This note concerns the Rap1a immunity protein domain-containing protein from Mesorhizobium, and a nanobody designed against it.

Target sequence (possibly one domain of the protein): MKSFLISLLISTSFATGVHADTDMGRIKFTVAMLADVPILGDTCSVPAEKKAAASAMLYGIIEVHPDFAYIIDEVQAERLARPLTQKQETTYCPVLIRFLDSVLH

Starting nanobody, numbered, like the target, sequentially along the chain: QVQLVESGGGLVQPGGSLRLSCAASGFTFRYNIMGWYRQAPGKQRELVARFLPGFFTDYADSVKGRFTISGDNAKNTVYLQMNSLKPEDTAVYYCNAKVYNPSSPRTFDDYWGQGTQVTVSS

Folding the sequences together gives this model.
Amino acid sequence: MKSFLISLLISTSFATGVHADTDMGRIKFTVAMLADVPILGDTCSVPAEKKAAASAMLYGIIEVHPDFAYIIDEVQAERLARPLTQKQETTYCPVLIRFLDSVLH
Amino acid sequence: QVQLVESGGGLVQPGGSLRLSCAASGFTFRYNIMGWYRQAPGKQRELVARFLPGFFTDYADSVKGRFTISGDNAKNTVYLQMNSLKPEDTAVYYCNAKVYNPSSPRTFDDYWGQGTQVTVSS
Repeated sequence: MKSFLISLLISTSFATGVHADTDMGRIKFTVAMLADVPILGDTCSVPAEKKAAASAMLYGIIEVHPDFAYIIDEVQAERLARPLTQKQETTYCPVLIRFLDSVLH
Repeated sequence: QVQLVESGGGLVQPGGSLRLSCAASGFTFRYNIMGWYRQAPGKQRELVARFLPGFFTDYADSVKGRFTISGDNAKNTVYLQMNSLKPEDTAVYYCNAKVYNPSSPRTFDDYWGQGTQVTVSS
């Protein structure tokens, strides 16, 4: 494990008293949402350019946080084991699209 | 076509400051790992700073606290603010982009700028 990663974790903690303890949670949540894009991107009508950008961001995060790669596996295994119903897709797809608009813009 | 164009290098006295710019075209920098490397004469190219905006930032130990990598999304441009410069910082500085290759999952193509000379001397 390289010392640069420890510096990243420390550097986010001193800016304000609120941010440090949620930054890893935010990053893990981001990985989880981006991991849905290969499974549900076409179902949710995500444009090809945004699917490509989502993949770039996802694998860029994993390059630095390889210990988060298990989240991709868990999300995708869950989607395979329990596919969303059409009604569930109607509820979820707007959430995925809004999330992608937020993090890719 | 991916292009990276560095600017902002020059001659500066010890203790001085410079800001390097790397204008990116042909891709969107904020989704990709961007970095600054440097190469002094007779030495191997070494990492100075890299980041994936919003997610992580790495610095070489020798520049921590003095250098800051940042980006301007509207200009698709990455910066290196270099403060408290030392003669040891003298090098050609290169912008690097690891651009995700959508045709091959988890594969990145490396792109490099032409370099900009930074000289720290009395």

All structures and all effects on binding described here were computed by a structure prediction model; none was measured in a laboratory.

### Y31M/D58L/R106K

This variant changed one CDR1 residue, one CDR2 residue and one CDR3 residue, and was predicted to impair binding, so the starting design remained the baseline. There, Y31 packed against target A53, M57 and L104, and its side chain hydrogen-bonded to the backbone of L104. R106 lay against target Y59, while D58 had no steady partner. The variant could not be placed confidently, so its new contacts are unknown. Methionine cannot replace the tyrosine's hydrogen bond, a likely contributor, but the three substitutions were not separated.

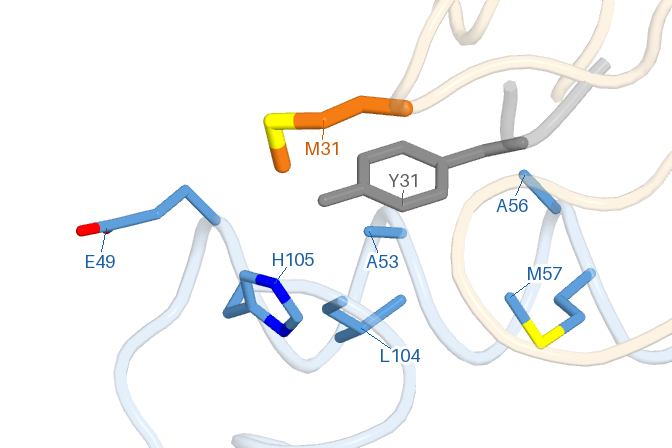
Close-up of Y31M near target A53, M57 and L104, with the old side chain in gray, the new one in orange and the target's residues in blue. Dashes in these pictures mark polar contacts in a single prediction; some don't hold up in repeat predictions, and the text doesn't count them.

### G54R

This single CDR2 substitution was predicted to improve binding by a large margin, and it was carried forward into the baseline. G54 had offered only a backbone hydrogen bond to target R26. R54 kept that bond, and its new side chain hydrogen-bonded to the backbone of target S102, V103 and H105 while packing against V103. The gain probably came from a long, polar side chain reaching backbone groups that glycine, having no side chain, left unused.

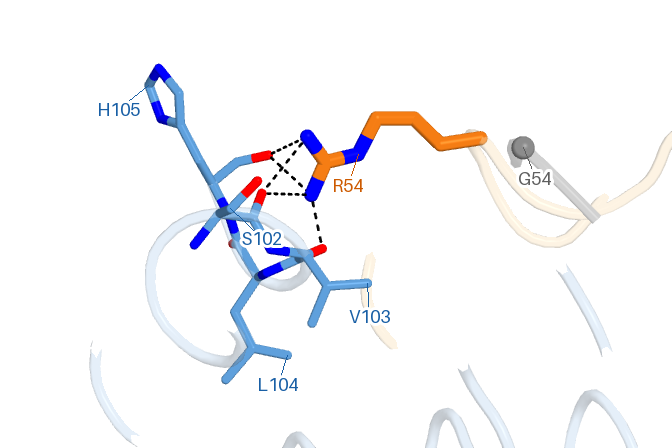
Close-up of G54R beside target S102, V103, L104 and H105.

### R30N/Y31I/I33R

With three neighboring CDR1 positions altered, the variant was expected to be a far weaker binder, and the baseline stood. In the baseline, the side chains of R30 and Y31 both hydrogen-bonded to the backbone of target L104. Y31 also packed on A53 and L104, and I33 on G60 and E63. No reliable arrangement was predicted for the variant. Isoleucine at 31 cannot form a side-chain hydrogen bond, which may have hurt, though the share of each substitution is unknown.

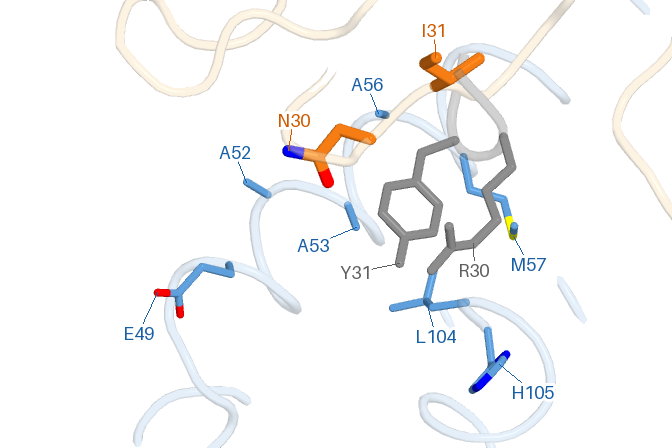
Close-up of R30N and Y31I near target A53, M57, L104 and H105.

### F108N

This CDR3 substitution, made alone, was predicted to impair binding and was not kept. F108 had packed against target Y59 and G60; N108 touched only Y59. Nearby, I33 moved its packing from target E63 to V64, L52 lost G60, and R54 lost V103, while R50 gained V64 and K98 gained E63. In this background, the smaller, polar asparagine probably gave up useful apolar contact.

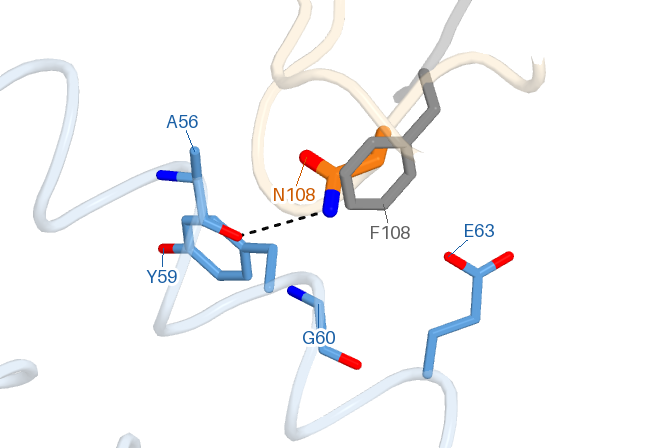
Close-up of F108N near target A56, Y59, G60 and E63.

### R50V/F55L/F56L

For this CDR2 variant, the modelled interaction became much weaker, and the baseline was unchanged. F55 had packed on target T30, M57, I61 and V103, and F56 on V64, whereas R50 had made only marginal contact with V64. The predicted complex was too uncertain to show what the new side chains did. Leucine is apolar but lacks an aromatic ring, so lost ring contacts are one possible reason; the combination does not show which position mattered.

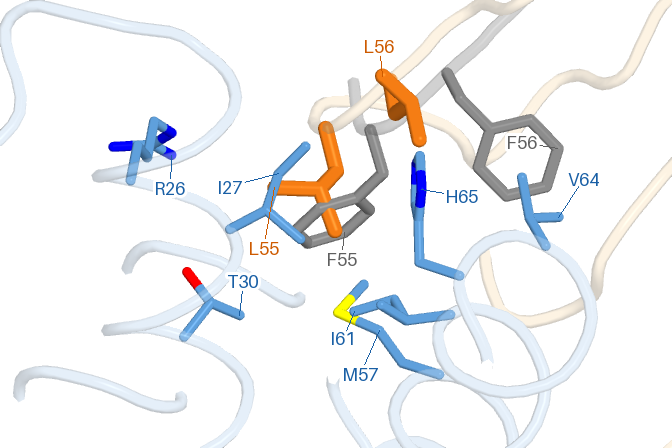
Close-up of F55L and F56L near target T30, M57, I61 and V64.

### F55A

Made alone, this substitution was expected to give a weaker binder, and F55 stayed in the baseline. A55 still packed on target M57 and I61 but no longer reached T30 or V103. R54 also lost its backbone hydrogen bond to target R26 and its side-chain bond to the backbone of V103. New packing by R50 on V64, L52 on M57 and F56 on I27 did not make up the difference. Alanine's much smaller apolar surface is the likely reason in this background.

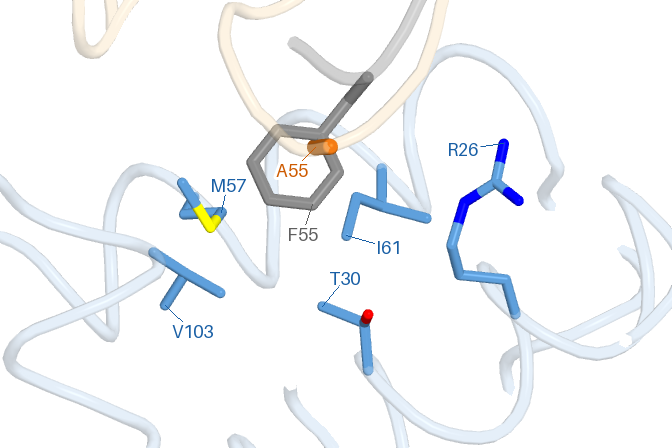
Close-up of F55A near target R26, T30, M57, I61 and V103.

### Y31I/I33T/L52T

This variant was predicted to impair binding severely and was set aside. The baseline's Y31 contacted target A53 and L104, with a side-chain hydrogen bond to the backbone of L104; I33 packed on G60 and E63, and L52 on G60 and I61. The model gave no dependable placement for the replacements. Two of them put polar threonine where apolar side chains had packed, which may have weakened the contact, but the effects cannot be divided.

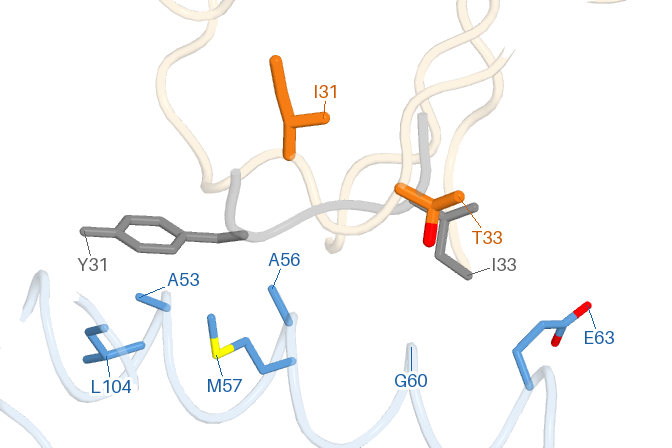
Close-up of Y31I and I33T, with the variant laid onto the baseline's pose, near target A53, M57, G60, E63 and L104.

### F56Y/Y100V/F108N

Here the modelled interaction weakened greatly, leaving the baseline as it was. F56 had packed on target V64, Y100 on S55, A56 and Y59, and F108 on Y59 and G60. How the variant would sit on the target was not confidently predicted. Valine at 100 removes an aromatic ring that had faced target Y59, a plausible loss, but F108N had already been unfavorable alone and F56Y was untested by itself.

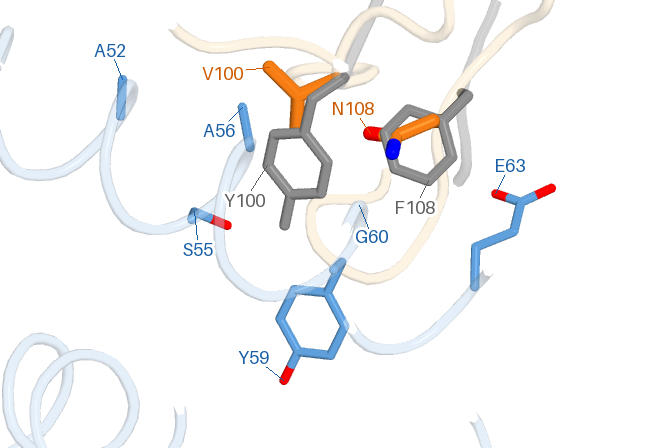
Close-up of Y100V and F108N near target S55, A56, Y59, G60 and E63.

### Y31F/I33V/F108N

This variant was predicted to improve binding, and all three substitutions entered the baseline. F31 gave up the tyrosine's hydrogen bond but packed on target A53, M57, L104 and H105. V33 kept G60 and lost E63, while the side chain of N108 hydrogen-bonded to the backbone of A56. R30 gained a side-chain bond to the backbone of H105, R50 packed on V64, and F56 on I61. Against this, L52 lost G60, R54 lost V103 and F55 lost I61. The added apolar contact of F31 may have helped. N108 had been unfavorable alone, so its value appears to depend on its surroundings.

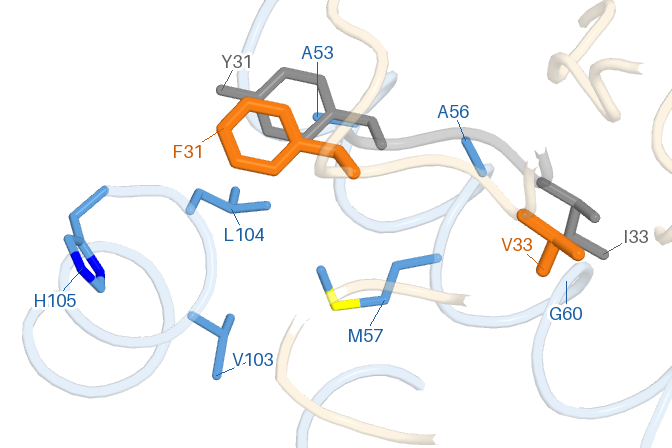
Close-up of Y31F and I33V near target A53, M57, G60, L104 and H105.

### N32I/F56W/Y100H

The variant was expected to bind far more weakly, and none of its substitutions was kept. Yet W56 packed on target M24, I27, V64 and H65, where F56 had met I61 and V64. H100 retained the contacts of Y100 with S55, A56 and Y59 and added a hydrogen bond to S55. N32 had barely met A56, and I32 had no steady contact. R30 and V33 gained contacts, while F31 lost H105, F55 lost V103, and R54 lost its backbone bond to R26. These mixed changes do not explain so large a predicted drop.

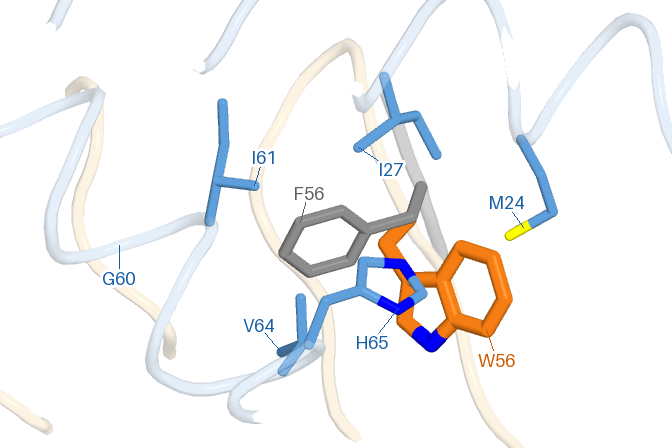
Close-up of F56W near target M24, I27, I61, V64 and H65.

### R54K/F55A/T107G

The modelled interaction got stronger, and the three substitutions joined the baseline. K54 kept the side-chain hydrogen bond to the backbone of target S102 and packed on V103. A55 exchanged the phenylalanine's packing on T30, M57 and V103 for packing on I61 and a backbone hydrogen bond to R26. T107 had been marginal, and G107 made no steady contact. F31 gained a backbone-to-backbone bond with M57 but lost packing on M57 and H105; V33 gained V64, L52 gained M57, and K98 lost a salt bridge with E63. Lysine retains arginine's positive charge and length, which may be why position 54 tolerated the exchange. F55A had been unfavorable alone, so the gain belongs to the combination.

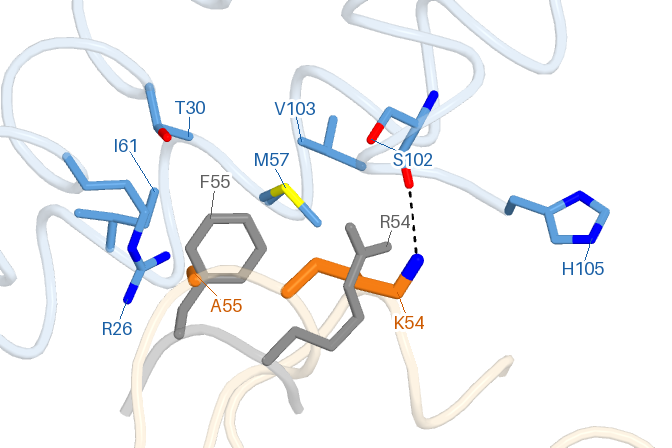
Close-up of R54K and F55A near target R26, I61, S102 and V103.

### R50Y/K54T/F56V

This CDR2 variant was predicted to impair binding by a large margin, and the baseline held. Y50 actually gained contacts, packing on target I27, V64 and H65 and hydrogen-bonding to H65. T54, however, kept only V103, losing the bond to the backbone of S102, and V56 kept I27 but lost I61 and V64. The binder shifted on the target, and F31 lost its backbone bond with M57. Threonine and valine are shorter than the residues they replaced, a probable cause of the lost contacts.

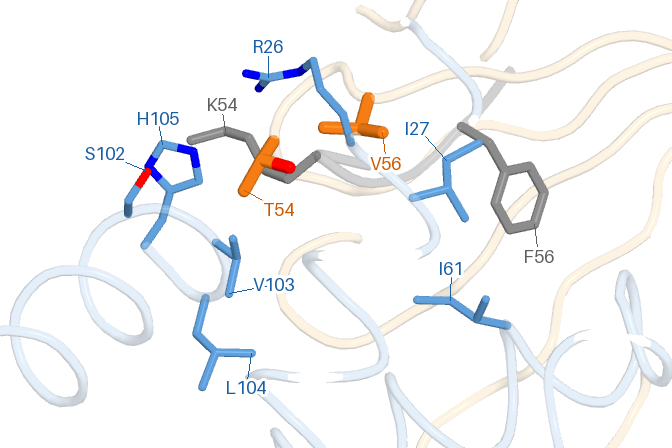
Close-up of K54T and F56V near target I27, I61, S102 and V103.

### R30T

This lone CDR1 substitution was expected to produce a much weaker binder, so R30 was retained. Its side chain had hydrogen-bonded to the backbone of target L104 and packed on H105; T30 had no steady contact. F31 also lost its backbone bond with M57. Threonine is probably too short to take over arginine's role here.

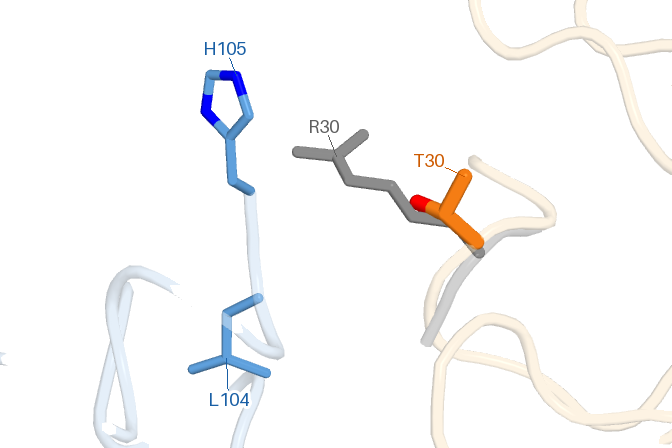
Close-up of R30T near target L104 and H105.

### P53M/K54L/N108L

The modelled interaction became far weaker, and the baseline did not change. M53, like P53, had only marginal contact with target M57. L54 packed on V103 and H105 but lost the hydrogen bond to the backbone of S102. L108 packed on Y59 and E63, replacing the side-chain bonds of N108 to the backbone of Y59 and to E63. Leucine's side chain cannot hydrogen-bond, a likely reason for the decline, though positions 54 and 108 were changed together.

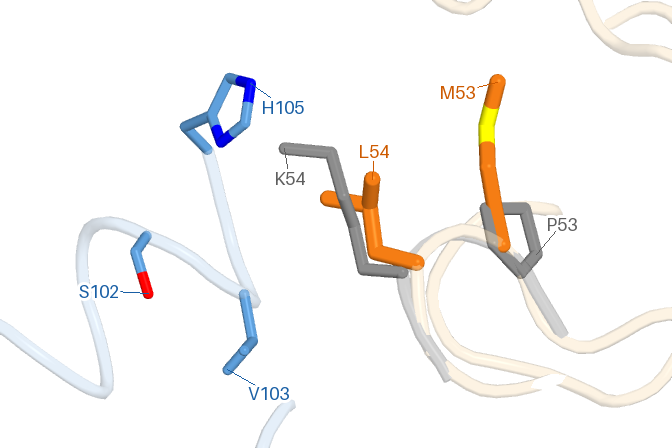
Close-up of P53M and K54L near target S102, V103 and H105.

### A55G

Despite its small size, this substitution was predicted to impair binding greatly, and A55 remained. In the baseline, A55 packed on target I61 and made a backbone hydrogen bond to R26. The variant's binding arrangement was not resolved with confidence. Glycine lacks the methyl group that met I61, which may matter, though that alone hardly accounts for the size of the effect.

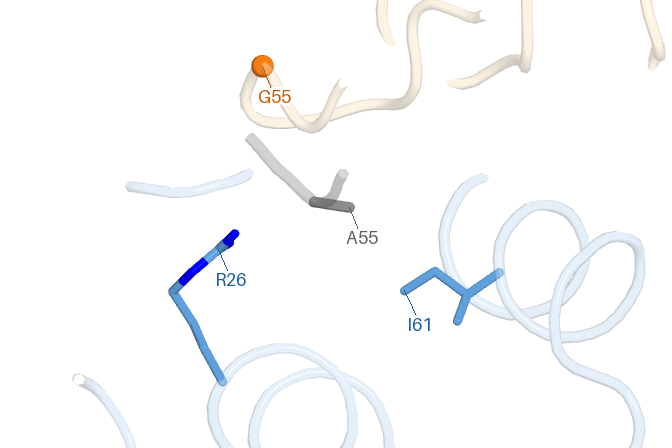
Close-up of A55G, with the variant laid onto the baseline's pose, near target R26 and I61.

### F31K/F56M/K98I

This variant was expected to be a far weaker binder and was not adopted. F31 had packed on target A53 and L104 and shared a backbone bond with M57; F56 had packed on I27, I61 and V64, and K98 on E63. The prediction gave no trustworthy view of the replacements. K31 would bring a charge to a largely apolar contact, a possible cause, but the individual effects remain unknown.

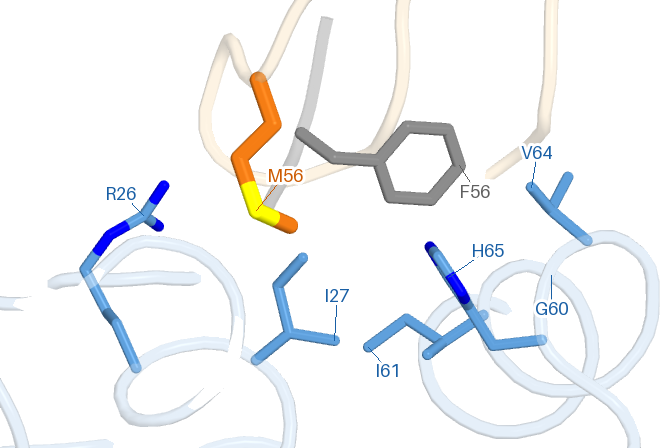
Close-up of F56M, with the variant laid onto the baseline's pose, near target I27, I61 and V64.

### R30S/K54G/N108F

The variant was predicted to impair binding strongly, and the baseline again stood. It replaced three side chains that hydrogen-bonded to the target: R30 to the backbone of L104, K54 to the backbone of S102, and N108 to the backbone of Y59 and to E63. No confident complex was obtained. Glycine and phenylalanine have no side-chain hydrogen-bonding groups and serine is much shorter than arginine, so losing these bonds is a reasonable explanation, without showing which mattered most.

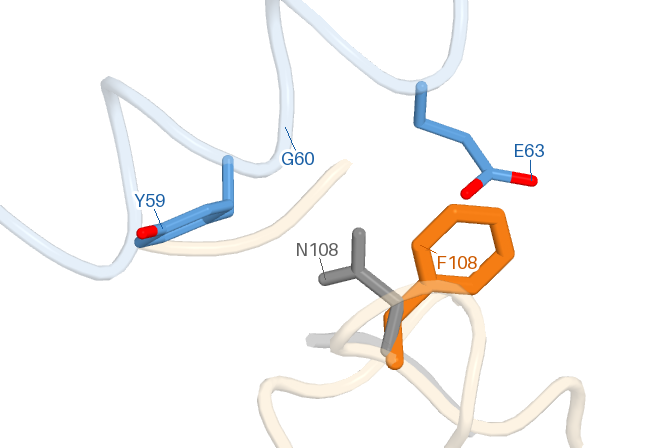
Close-up of N108F, with the variant laid onto the baseline's pose, near target Y59, G60 and E63.

### Final design and lessons

The best design overall was the R54K/F55A/T107G variant, which also carried Y31F, I33V and F108N. It is predicted to bind far more strongly than the starting nanobody.

Final nanobody: QVQLVESGGGLVQPGGSLRLSCAASGFTFRFNVMGWYRQAPGKQRELVARFLPKAFTDYADSVKGRFTISGDNAKNTVYLQMNSLKPEDTAVYYCNAKVYNPSSPRGNDDYWGQGTQVTVSS

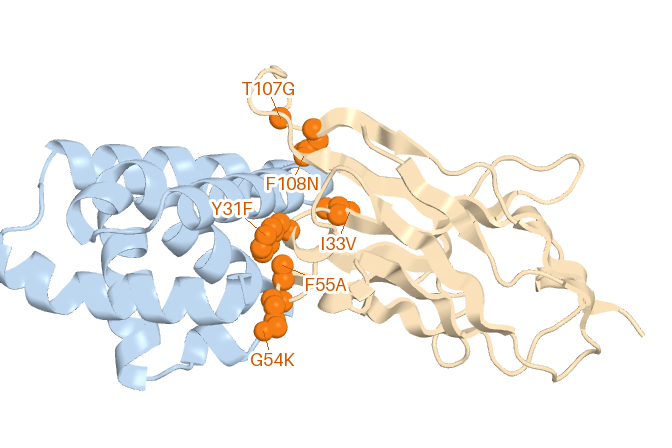
The whole final complex, with the target in pale blue, the binder in pale orange and the side chains that differ from the start as orange spheres.

The predictions favor a binder that combines apolar packing on the target's helices with long, polar side chains reaching the backbone near its C-terminus. The clearest evidence is at binder positions 30 and 54. Arginine at 30 should be kept, since threonine alone was strongly unfavorable. Position 54 wants a long, positively charged side chain: arginine far outperformed glycine, and lysine served in the final design. Threonine, leucine and glycine there appeared only in weaker combinations.

Around target A53, G60, I61 and V64, the final design uses F31, V33, L52 and F56. Polar or charged replacements at 31, 33 and 52 are best avoided, though they were tested only in combinations. No replacement for F56 succeeded, but none was tested alone. Y100, facing S55, A56 and Y59, is likewise best kept, with the same reservation.

Two positions depend on context. Alanine at 55 and asparagine at 108 were unfavorable alone in earlier backgrounds, yet each was part of a later improvement. Glycine at 55 should be avoided. With N108 in place, its hydrogen bonds to Y59 and E63 seem worth preserving. Near target E63, positive K98 suits the negative charge, whereas the binder's own D110 places a like charge close by, so further negative charge there is best avoided.